Designing a nanobody against a bacterial quinol monooxygenase

The surface this nanobody covers on its target, a bacterial quinol monooxygenase, has two main parts: a helical stretch that mixes hydrophobic and charged side chains, and a neighbouring strand whose backbone is open to hydrogen bonding. All structures and binding outcomes here are computed predictions, not measurements.

Target sequence: MSDSKLYVIARVIASIDRIEETRELMVSLLEPTRRENGCIRYDLFQNRENPAEFTFIEEWQDQASLDAHLASPHIRDAIAKLPSLFVSGPVITLYDPVS

Starting nanobody: QVQLQESGGGLVAAGGSLRLSCAASGNTSSIFLSGWYRQAPGKERELVASISRSGGTSYADSVKGRFTISRDNAKNTVYLAMASLKPEDTAVYYCAAFVLRYPTPGGSTIILEYYWGQGTQVTVSS

The two are predicted to dock like this:
């Protein structure tokens, strides 16, 4: 059971006056992340009724792949910009599939 | 929790050098990224440099080649060596630490949080 894929949901809340800037930054992460070894899924969604809320839905081959992602230059650079864009830091949760 | 203490600011002539220090205390094992930011009067706080736990660095264009960020893990201290200082570098400099917090030990939720120091003034005179 075991060496299974990781399923990740990451949610962020942008400052109301920084929604477009946040969207552009988040979109810029898609292509570099999808090229990473071990990235199976990396999709971005914006809440239809609260456009400040963005959600990544992710799948990673293993923990080592997710660790490498979090250490990558594109993620490091994005995180350093968060204080100017977000009300609070992202919440990242790992899930087990139920089906 | 993480607490950050900056030091090393002051008055320096243009062309001079300073080295800022940011000592971290508390739950420092959770820090995975640190950064220096600055805020000039009437302006928004801007990113100057960042350094990851693995040592990867990034710099704002305005400071490349003049500023160097570094880290001493044994002392939980991040440094900003500033050289060739210009009057435009005058600002309050803040350090920040980015932490991964696990609200339930052994749990599956990770919260990304960041903490600020109190700031240290750097003034570069003619």
């Amino acid at each position: 059971m075991s060496d299974s894929k990781l399923y990740v949901i990451a949610r962020v809340i942008a400052s109301i006056d920084r929604i477009e800037e946040t969207r552009e930054l988040m979109v810029s992460l898609l292509e570099p992340t999808r090229r990473e070894n071990g990235c199976i899924r990396y999709d971005l969604f914006q809440n239809r009724e609260n456009p400040a809320e963005f959600t990544f839905i992710e799948e990673w081959q293993d923990q080592a792949s997710l660790d490498a992602h979090l250490a990558s230059p594109h993620i490091r650079d994005a995180i350093a910009k968060l204080p100017s864009l977000f009300v609070s830091g992202p919440v990242i949760t790992l899930y087990d599939p139920v089906s | 929790q993480v607490q950050l203490q900056e030091s090393g600011g002051g008055l320096v002539a243009a062309g001079g050098s300073l080295r800022l220090s940011c000592a971290a205390s508390g739950n420092t094992s959770s820090i995975f990224l640190s950064g220096w930011y600055r805020q000039a009067p009437g302006k928004e706080r801007e990113l100057v440099a960042s350094i990851s736990r693995s040592g990867g660095t990034s710099y704002a264009d305005s400071v490349k080649g003049r500023f160097t960020i570094s880290r001493d893990n044994a002392k939980n201290t991040v440094y900003l060596a500033m050289a060739s200082l210009k009057p435009e570098d005058t600002a309050v400099y803040y350090c920040a630490a980015f932490v991964l917090r696990y609200p339930t030990p052994g749990g599956s939720t990770i919260i990304l949080e960041y903490y600020w120091g109190q700031g240290t003034q750097v003034t570069v005179s003619s």

Numbering runs sequentially along each chain and follows no antibody scheme. CDR1, CDR2 and several framework residues face the helical stretch, while CDR3 pairs with the strand and also reaches the helical surface. Each round is compared with the parent, the best design so far, and only an improvement is carried forward.

Round 1. Which binds more strongly, the parent or its CDR1 variant L33R?

Prediction: The parent. Binder L33 rests against target R76 and I79. Arginine loses I79 and brings a positive charge close to R76, so lost packing and repulsion probably both contribute.

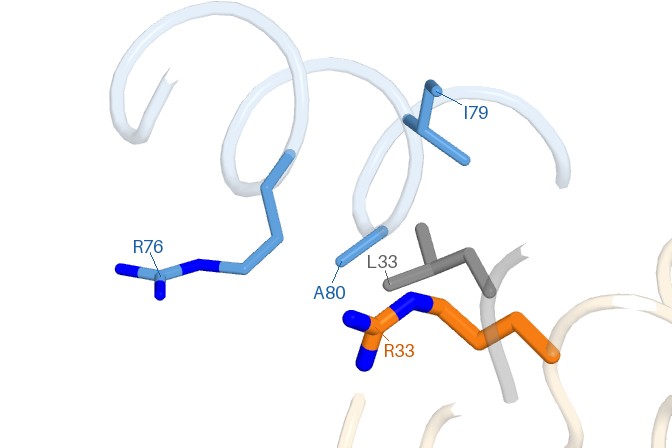
L33R beside target R76, I79 and A80, with the old side chain gray, the new one orange and target residues blue. Each close-up shows one of several predicted models, with close polar atoms joined by dashes; the text counts only contacts that most of the models share.

Round 2. Is binding tighter or looser after L33V+T57N?

Prediction: Looser. In CDR2, N57 keeps the backbone hydrogen bond to target R76. The shorter V33 makes no steady contact, and binder F98 loses target P83. Reduced packing is the likely cause, though neither substitution is isolated.

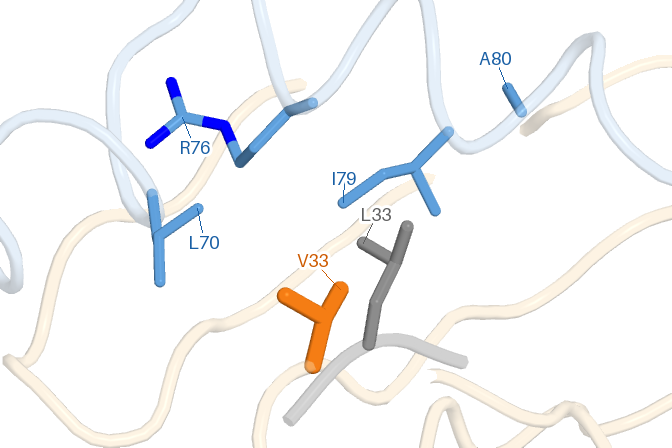
L33V with target L70, R76, I79 and A80.

Round 3. Is S50K+S52N, in CDR2, affinity-enhancing, affinity-reducing or affinity-neutral?

Prediction: Affinity-neutral. Both serines only graze target R76. K50 forms a salt bridge with target D77 and touches A80, while N52 meets R76. However, binder S58 loses its hydrogen bond to D77 and binder L33 loses R76, so gains and losses may cancel.

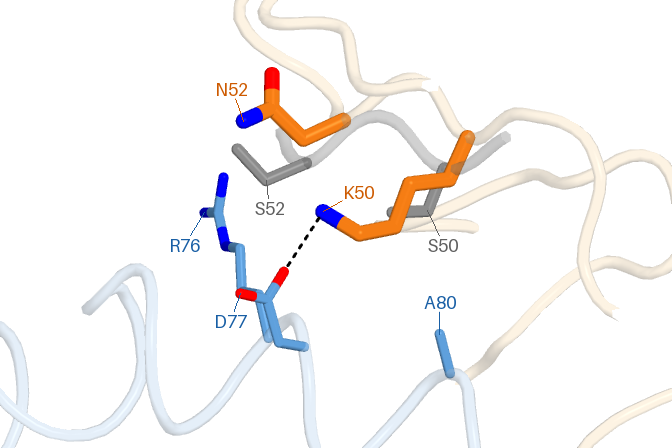
S50K+S52N with target R76, D77 and A80.

Round 4. What happens to affinity when T109F enters CDR3?

Prediction: It holds steady. A hydrogen bond to target T93 gives way to ring packing against V91 and T93. Binder S108 and I111 lose their packing against the strand, perhaps offsetting the new contacts.

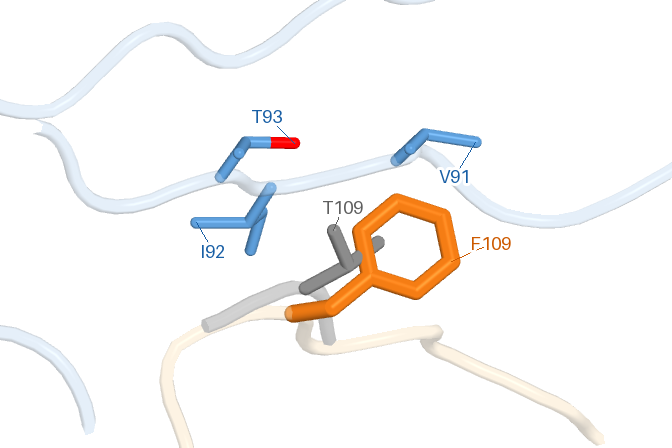
T109F with target V91, I92 and T93.

Round 5. Does F32Y+L112I, in CDR1 and CDR3, improve affinity?

Prediction: Yes, and this variant becomes the parent. Y32 still lies against target I79, and its added hydroxyl bonds to the backbone of target L70. I112 retains leucine's contacts with target I79 and P90. The new hydrogen bond is a plausible explanation, but the gain belongs to the pair.

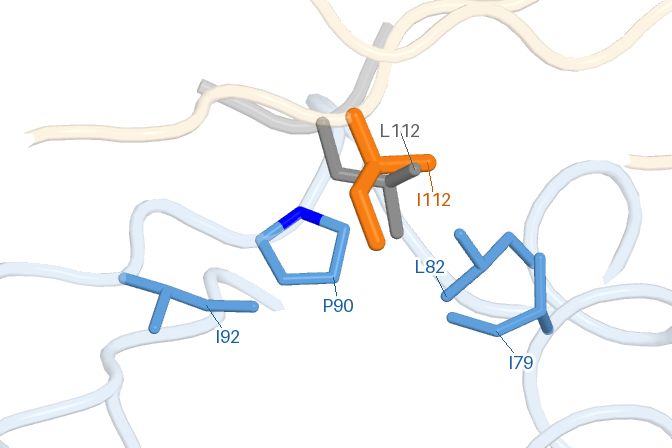
L112I with target I79, L82, P90 and I92.

Round 6. Is the CDR2 variant S52P+T57E the better binder?

Prediction: No, it is comparable. P52 sits more firmly against target R76 than serine does, while E57 gives up threonine's faint contact there and forms no steady salt bridge. Framework Y37 gains packing against target A80, with no evident net benefit.

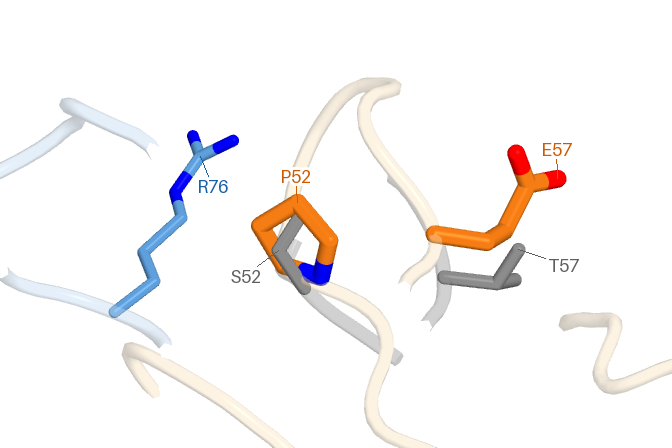
S52P+T57E with target R76.

Round 7. Which binds more strongly, L33R+F98L or the parent?

Prediction: The parent, by far. Its L33 covers target R76, I79 and A80, and its CDR3 residue F98 covers I79, A80 and P83. The variant cannot be placed reliably on the target, so its contacts are unknown. Adding a charge and removing a ring plausibly disrupts this hydrophobic cluster.

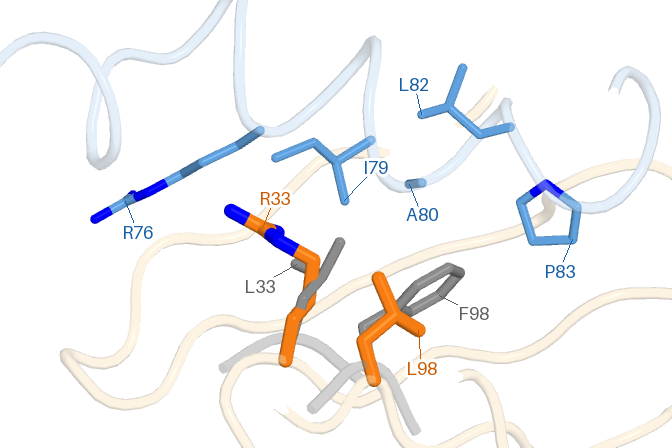
L33R+F98L with target R76, I79, A80, L82 and P83.

Round 8. Tighter or looser binding after S108P in CDR3?

Prediction: Neither, really. Proline preserves the backbone hydrogen bond and packing with target L94, and adds contact with T93. A bond between backbones can survive a change of side chain, which may explain the tolerance.

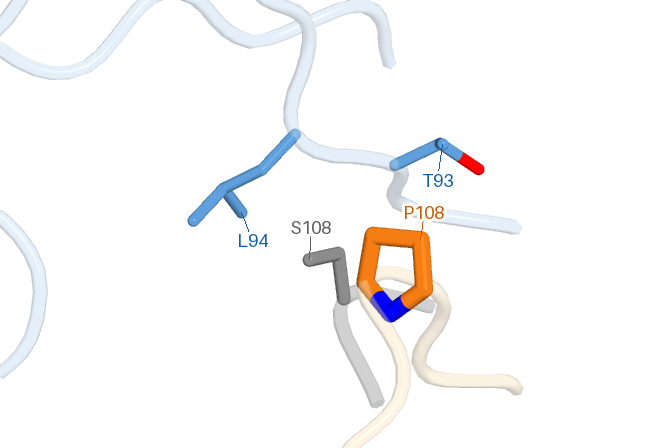
S108P with target T93 and L94.

Round 9. Does L33F enhance affinity, reduce it or leave it unchanged?

Prediction: It reduces affinity. Phenylalanine keeps target I79 and A80 but loses R76. Both side chains are hydrophobic, so shape seems to matter here too.

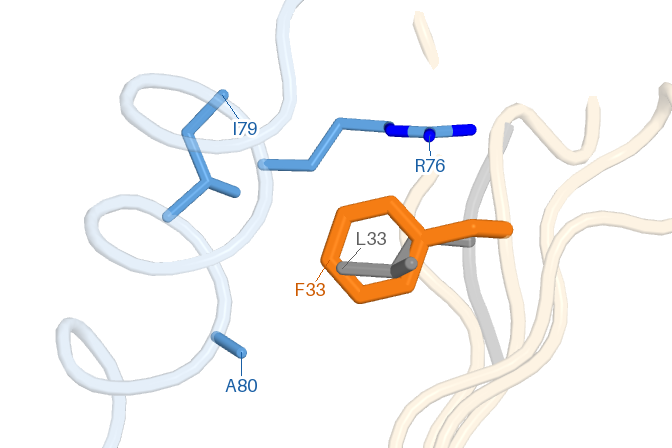
L33F with target R76, I79 and A80.

Round 10. What happens to affinity with I111M+I112N in CDR3?

Prediction: It falls sharply. M111 loses target V91 and only brushes P90. N112 still touches target P90, but loses both its backbone bond there and the packing against I79. Together they appear to loosen CDR3's hold.

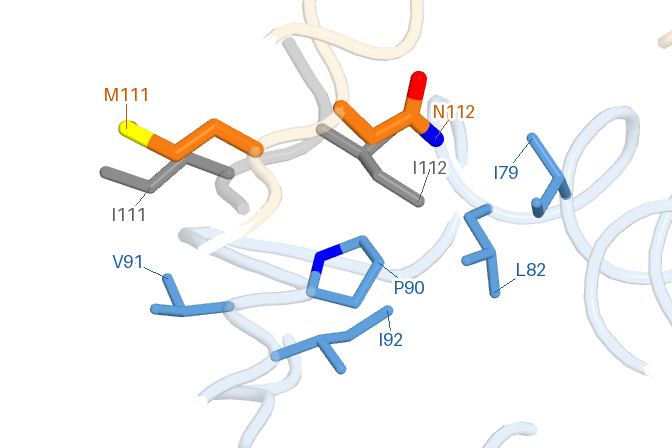
I111M+I112N with target I79, L82, P90, V91 and I92.

Round 11. Does Y32W+I110L improve affinity?

Prediction: No, affinity drops. W32 stays against target I79 but lacks the hydroxyl that bonds to L70. In CDR3, L110 keeps the backbone bond to target I92. Elsewhere, binder Y37 and T109 gain packing and S108 loses some. The missing hydroxyl is a reasonable suspect, though it is not tested alone.

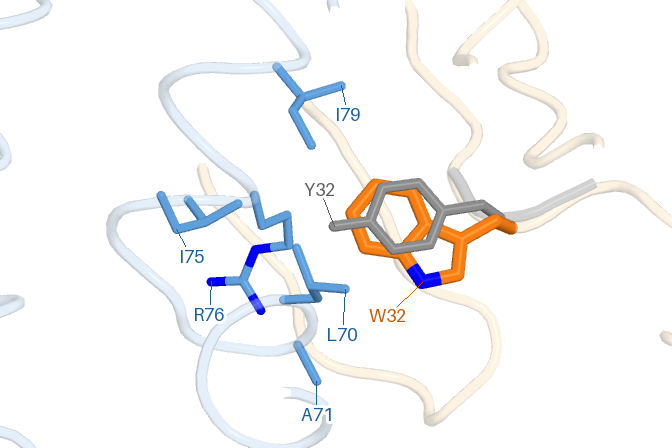
Y32W with target L70, A71, I75, R76 and I79.

Round 12. Is the F98H variant the better binder?

Prediction: No, it is far worse. Histidine still reaches target I79 and P83 but loses A80. That modest change hardly explains so large a drop, and the cost of burying a polar ring on a hydrophobic patch may supply the rest.

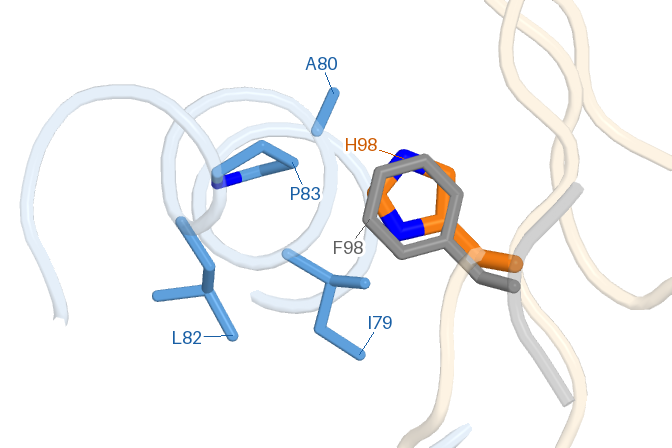
F98H with target I79, A80, L82 and P83.

Round 13. How does S52Y+I111W rank against the parent?

Prediction: The parent binds much more strongly. Y52 presses against target A71 and R76, where serine makes little contact, and W111 retains target V91. These contacts do not explain the loss, although two bulky rings could crowd the interface.

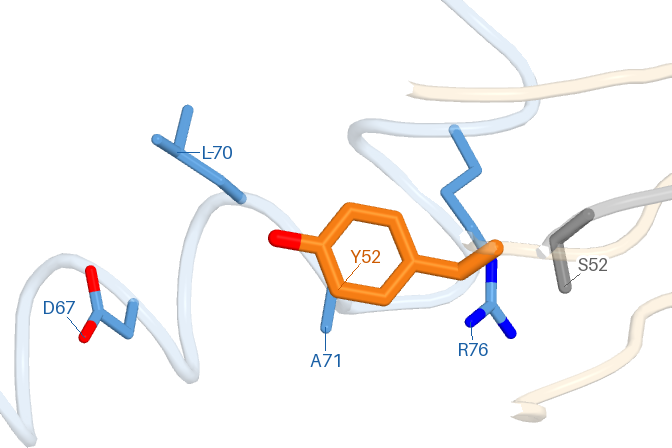
S52Y with target D67, L70, A71 and R76.

Round 14. Is binding tighter or looser after I112N alone?

Prediction: Much looser. Asparagine keeps the backbone bond and packing with target P90 but loses I79, and binder F98 loses target A80. This substitution could account for round 10 by itself, and it suggests that position 112 needs a hydrophobic side chain.

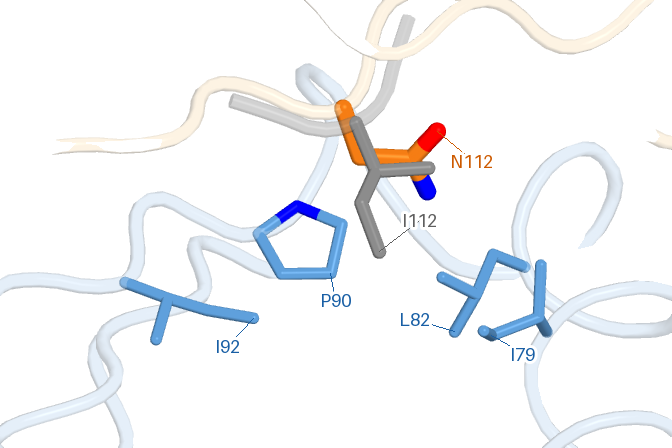
I112N with target I79, L82, P90 and I92.

Round 15. Is L33V+T109Q affinity-enhancing, affinity-reducing or affinity-neutral?

Prediction: Strongly affinity-reducing. V33 touches target R76 but loses I79 and A80. Q109 trades the hydrogen bond to target T93 for contact with V91, which binder I111 loses. The result echoes round 2, though both substitutions may contribute.

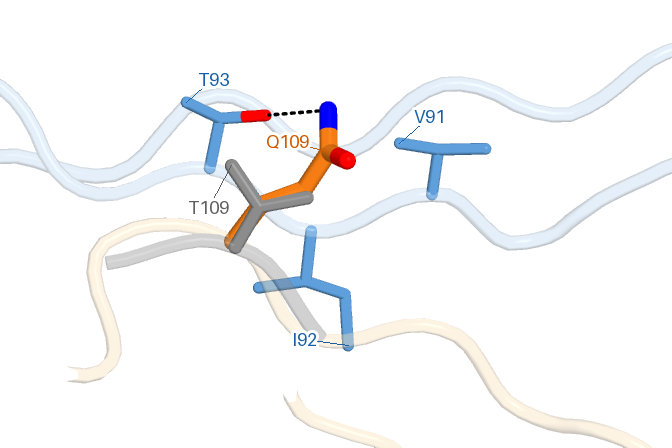
T109Q with target V91, I92 and T93.

Round 16. What happens to affinity when S108N+I112R is introduced?

Prediction: It falls steeply. In the parent, S108 holds target L94, and I112 holds target I79 and P90. No trustworthy bound arrangement emerges for the variant. A long, charged side chain at 112 probably suits this hydrophobic site poorly, in line with round 14.

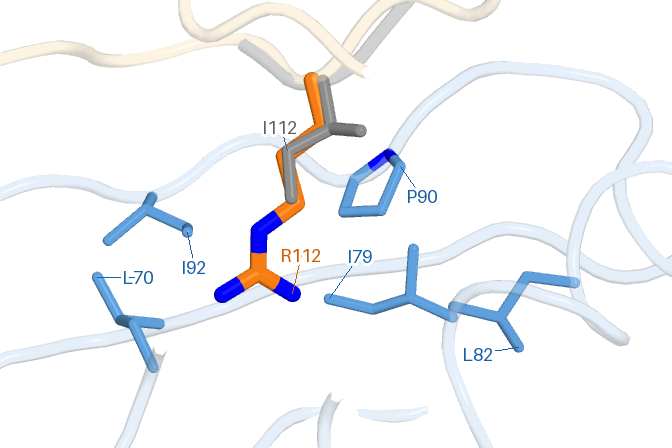
I112R with target L70, I79, L82, P90 and I92.

Round 17. Does S50I+Y114L, in CDR2 and CDR3, improve affinity?

Prediction: Yes, and the pair joins the parent. Where S50 has no steady contact, I50 lies against target R76 and A80, while L114 keeps tyrosine's contact with target P83. Binder S58 gains a hydrogen bond to R76, and binder F98 loses A80. The added packing at 50 may help, but the two substitutions are not separated.

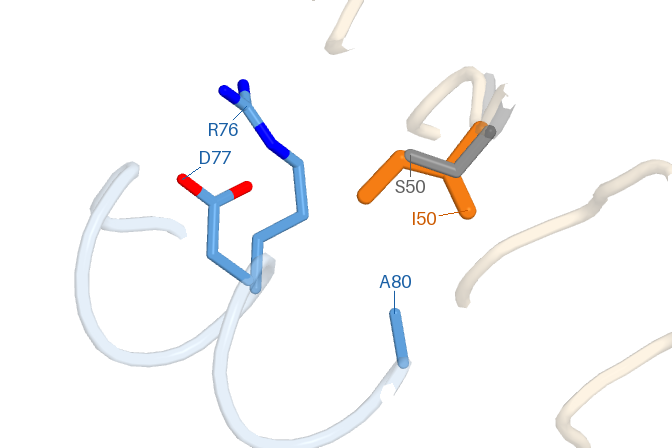
S50I with target R76, D77 and A80.

Round 18. Is the T109V variant the better binder?

Prediction: Yes, and it becomes the parent. Valine gives up the hydrogen bond to target T93 and only skims V91, I92 and T93, while binder S108 loses packing against target L94. The contacts do not explain the gain. Valine's preference for strand conformations may play a part.

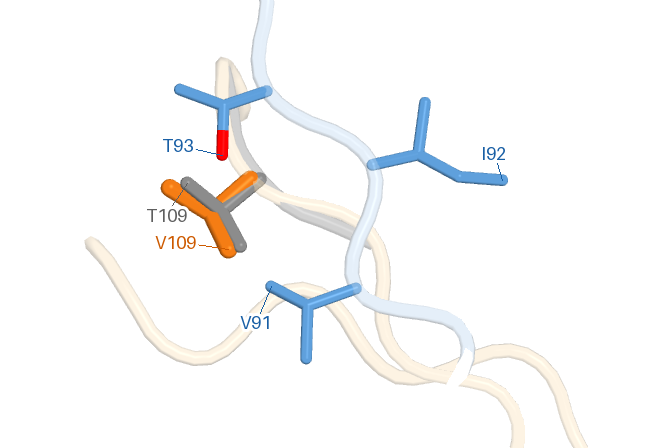
T109V with target V91, I92 and T93.

Round 19. Which binds more strongly, G56L+S108R or the parent?

Prediction: The parent. In CDR2, L56 rests on target R76, which glycine scarcely reaches. R108 keeps the backbone bond to target L94, adds packing there and forms a salt bridge with target D96. Binder S58 loses its bond to target D77, and that loss, or the loss of glycine's flexibility, may outweigh the additions.

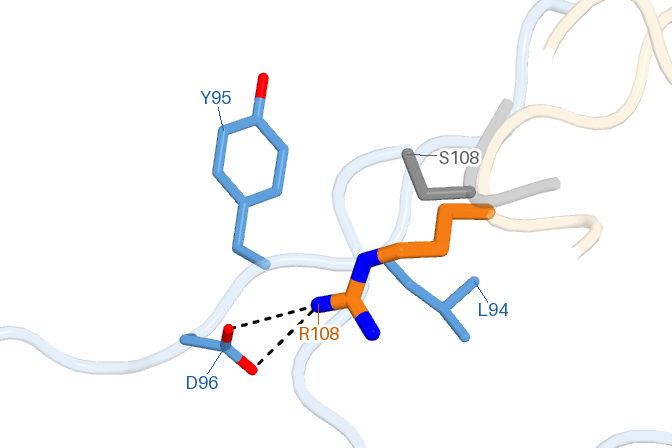
S108R with target L94, Y95 and D96.

The best design overall comes from round 18 and carries F32Y+S50I+T109V+L112I+Y114L. It is predicted to bind far better than the starting nanobody, with a confidently modelled interface.

Final nanobody: QVQLQESGGGLVAAGGSLRLSCAASGNTSSIYLSGWYRQAPGKERELVAIISRSGGTSYADSVKGRFTISRDNAKNTVYLAMASLKPEDTAVYYCAAFVLRYPTPGGSVIIIELYWGQGTQVTVSS

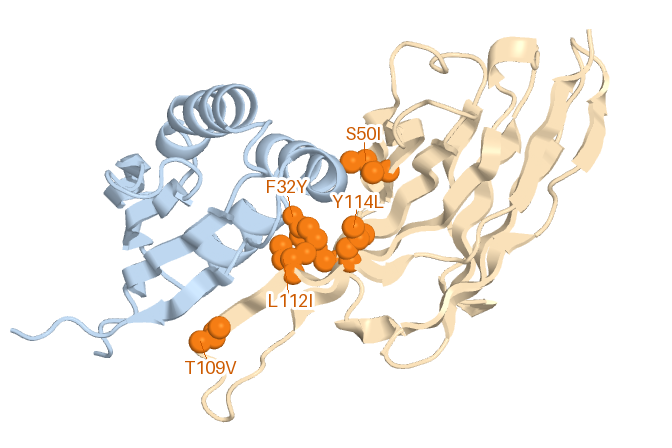
The final complex, with the target pale blue, the binder pale orange and the side chains that differ from the start as orange spheres.

What does this target want from a binder? The predictions favor well-fitted hydrophobic cover over target I79, A80 and P83. On the binder, that means leucine at 33, phenylalanine at 98 and an aliphatic residue such as isoleucine at 112. They also favor tyrosine at 32, whose hydroxyl reaches the target backbone, along with isoleucine at 50 and leucine at 114, though each arrives as half of a pair.

Along the strand, the favored design keeps backbone bonds from binder 108 and 110 to target L94 and I92, with valine at 109 and I111 against target V91. Position 108 accepts serine or proline. Binder Y37, E44 and S58 supply polar links to target A80, R18 and D77 respectively.

The predictions argue against polar or charged side chains at binder 33, 98 and 112, against a smaller or larger residue at 33, and against bulky rings at 52 and 111 together. Neither variant with a new salt bridge improves predicted binding, so preserving the hydrophobic fit and the backbone pairing comes before adding contacts.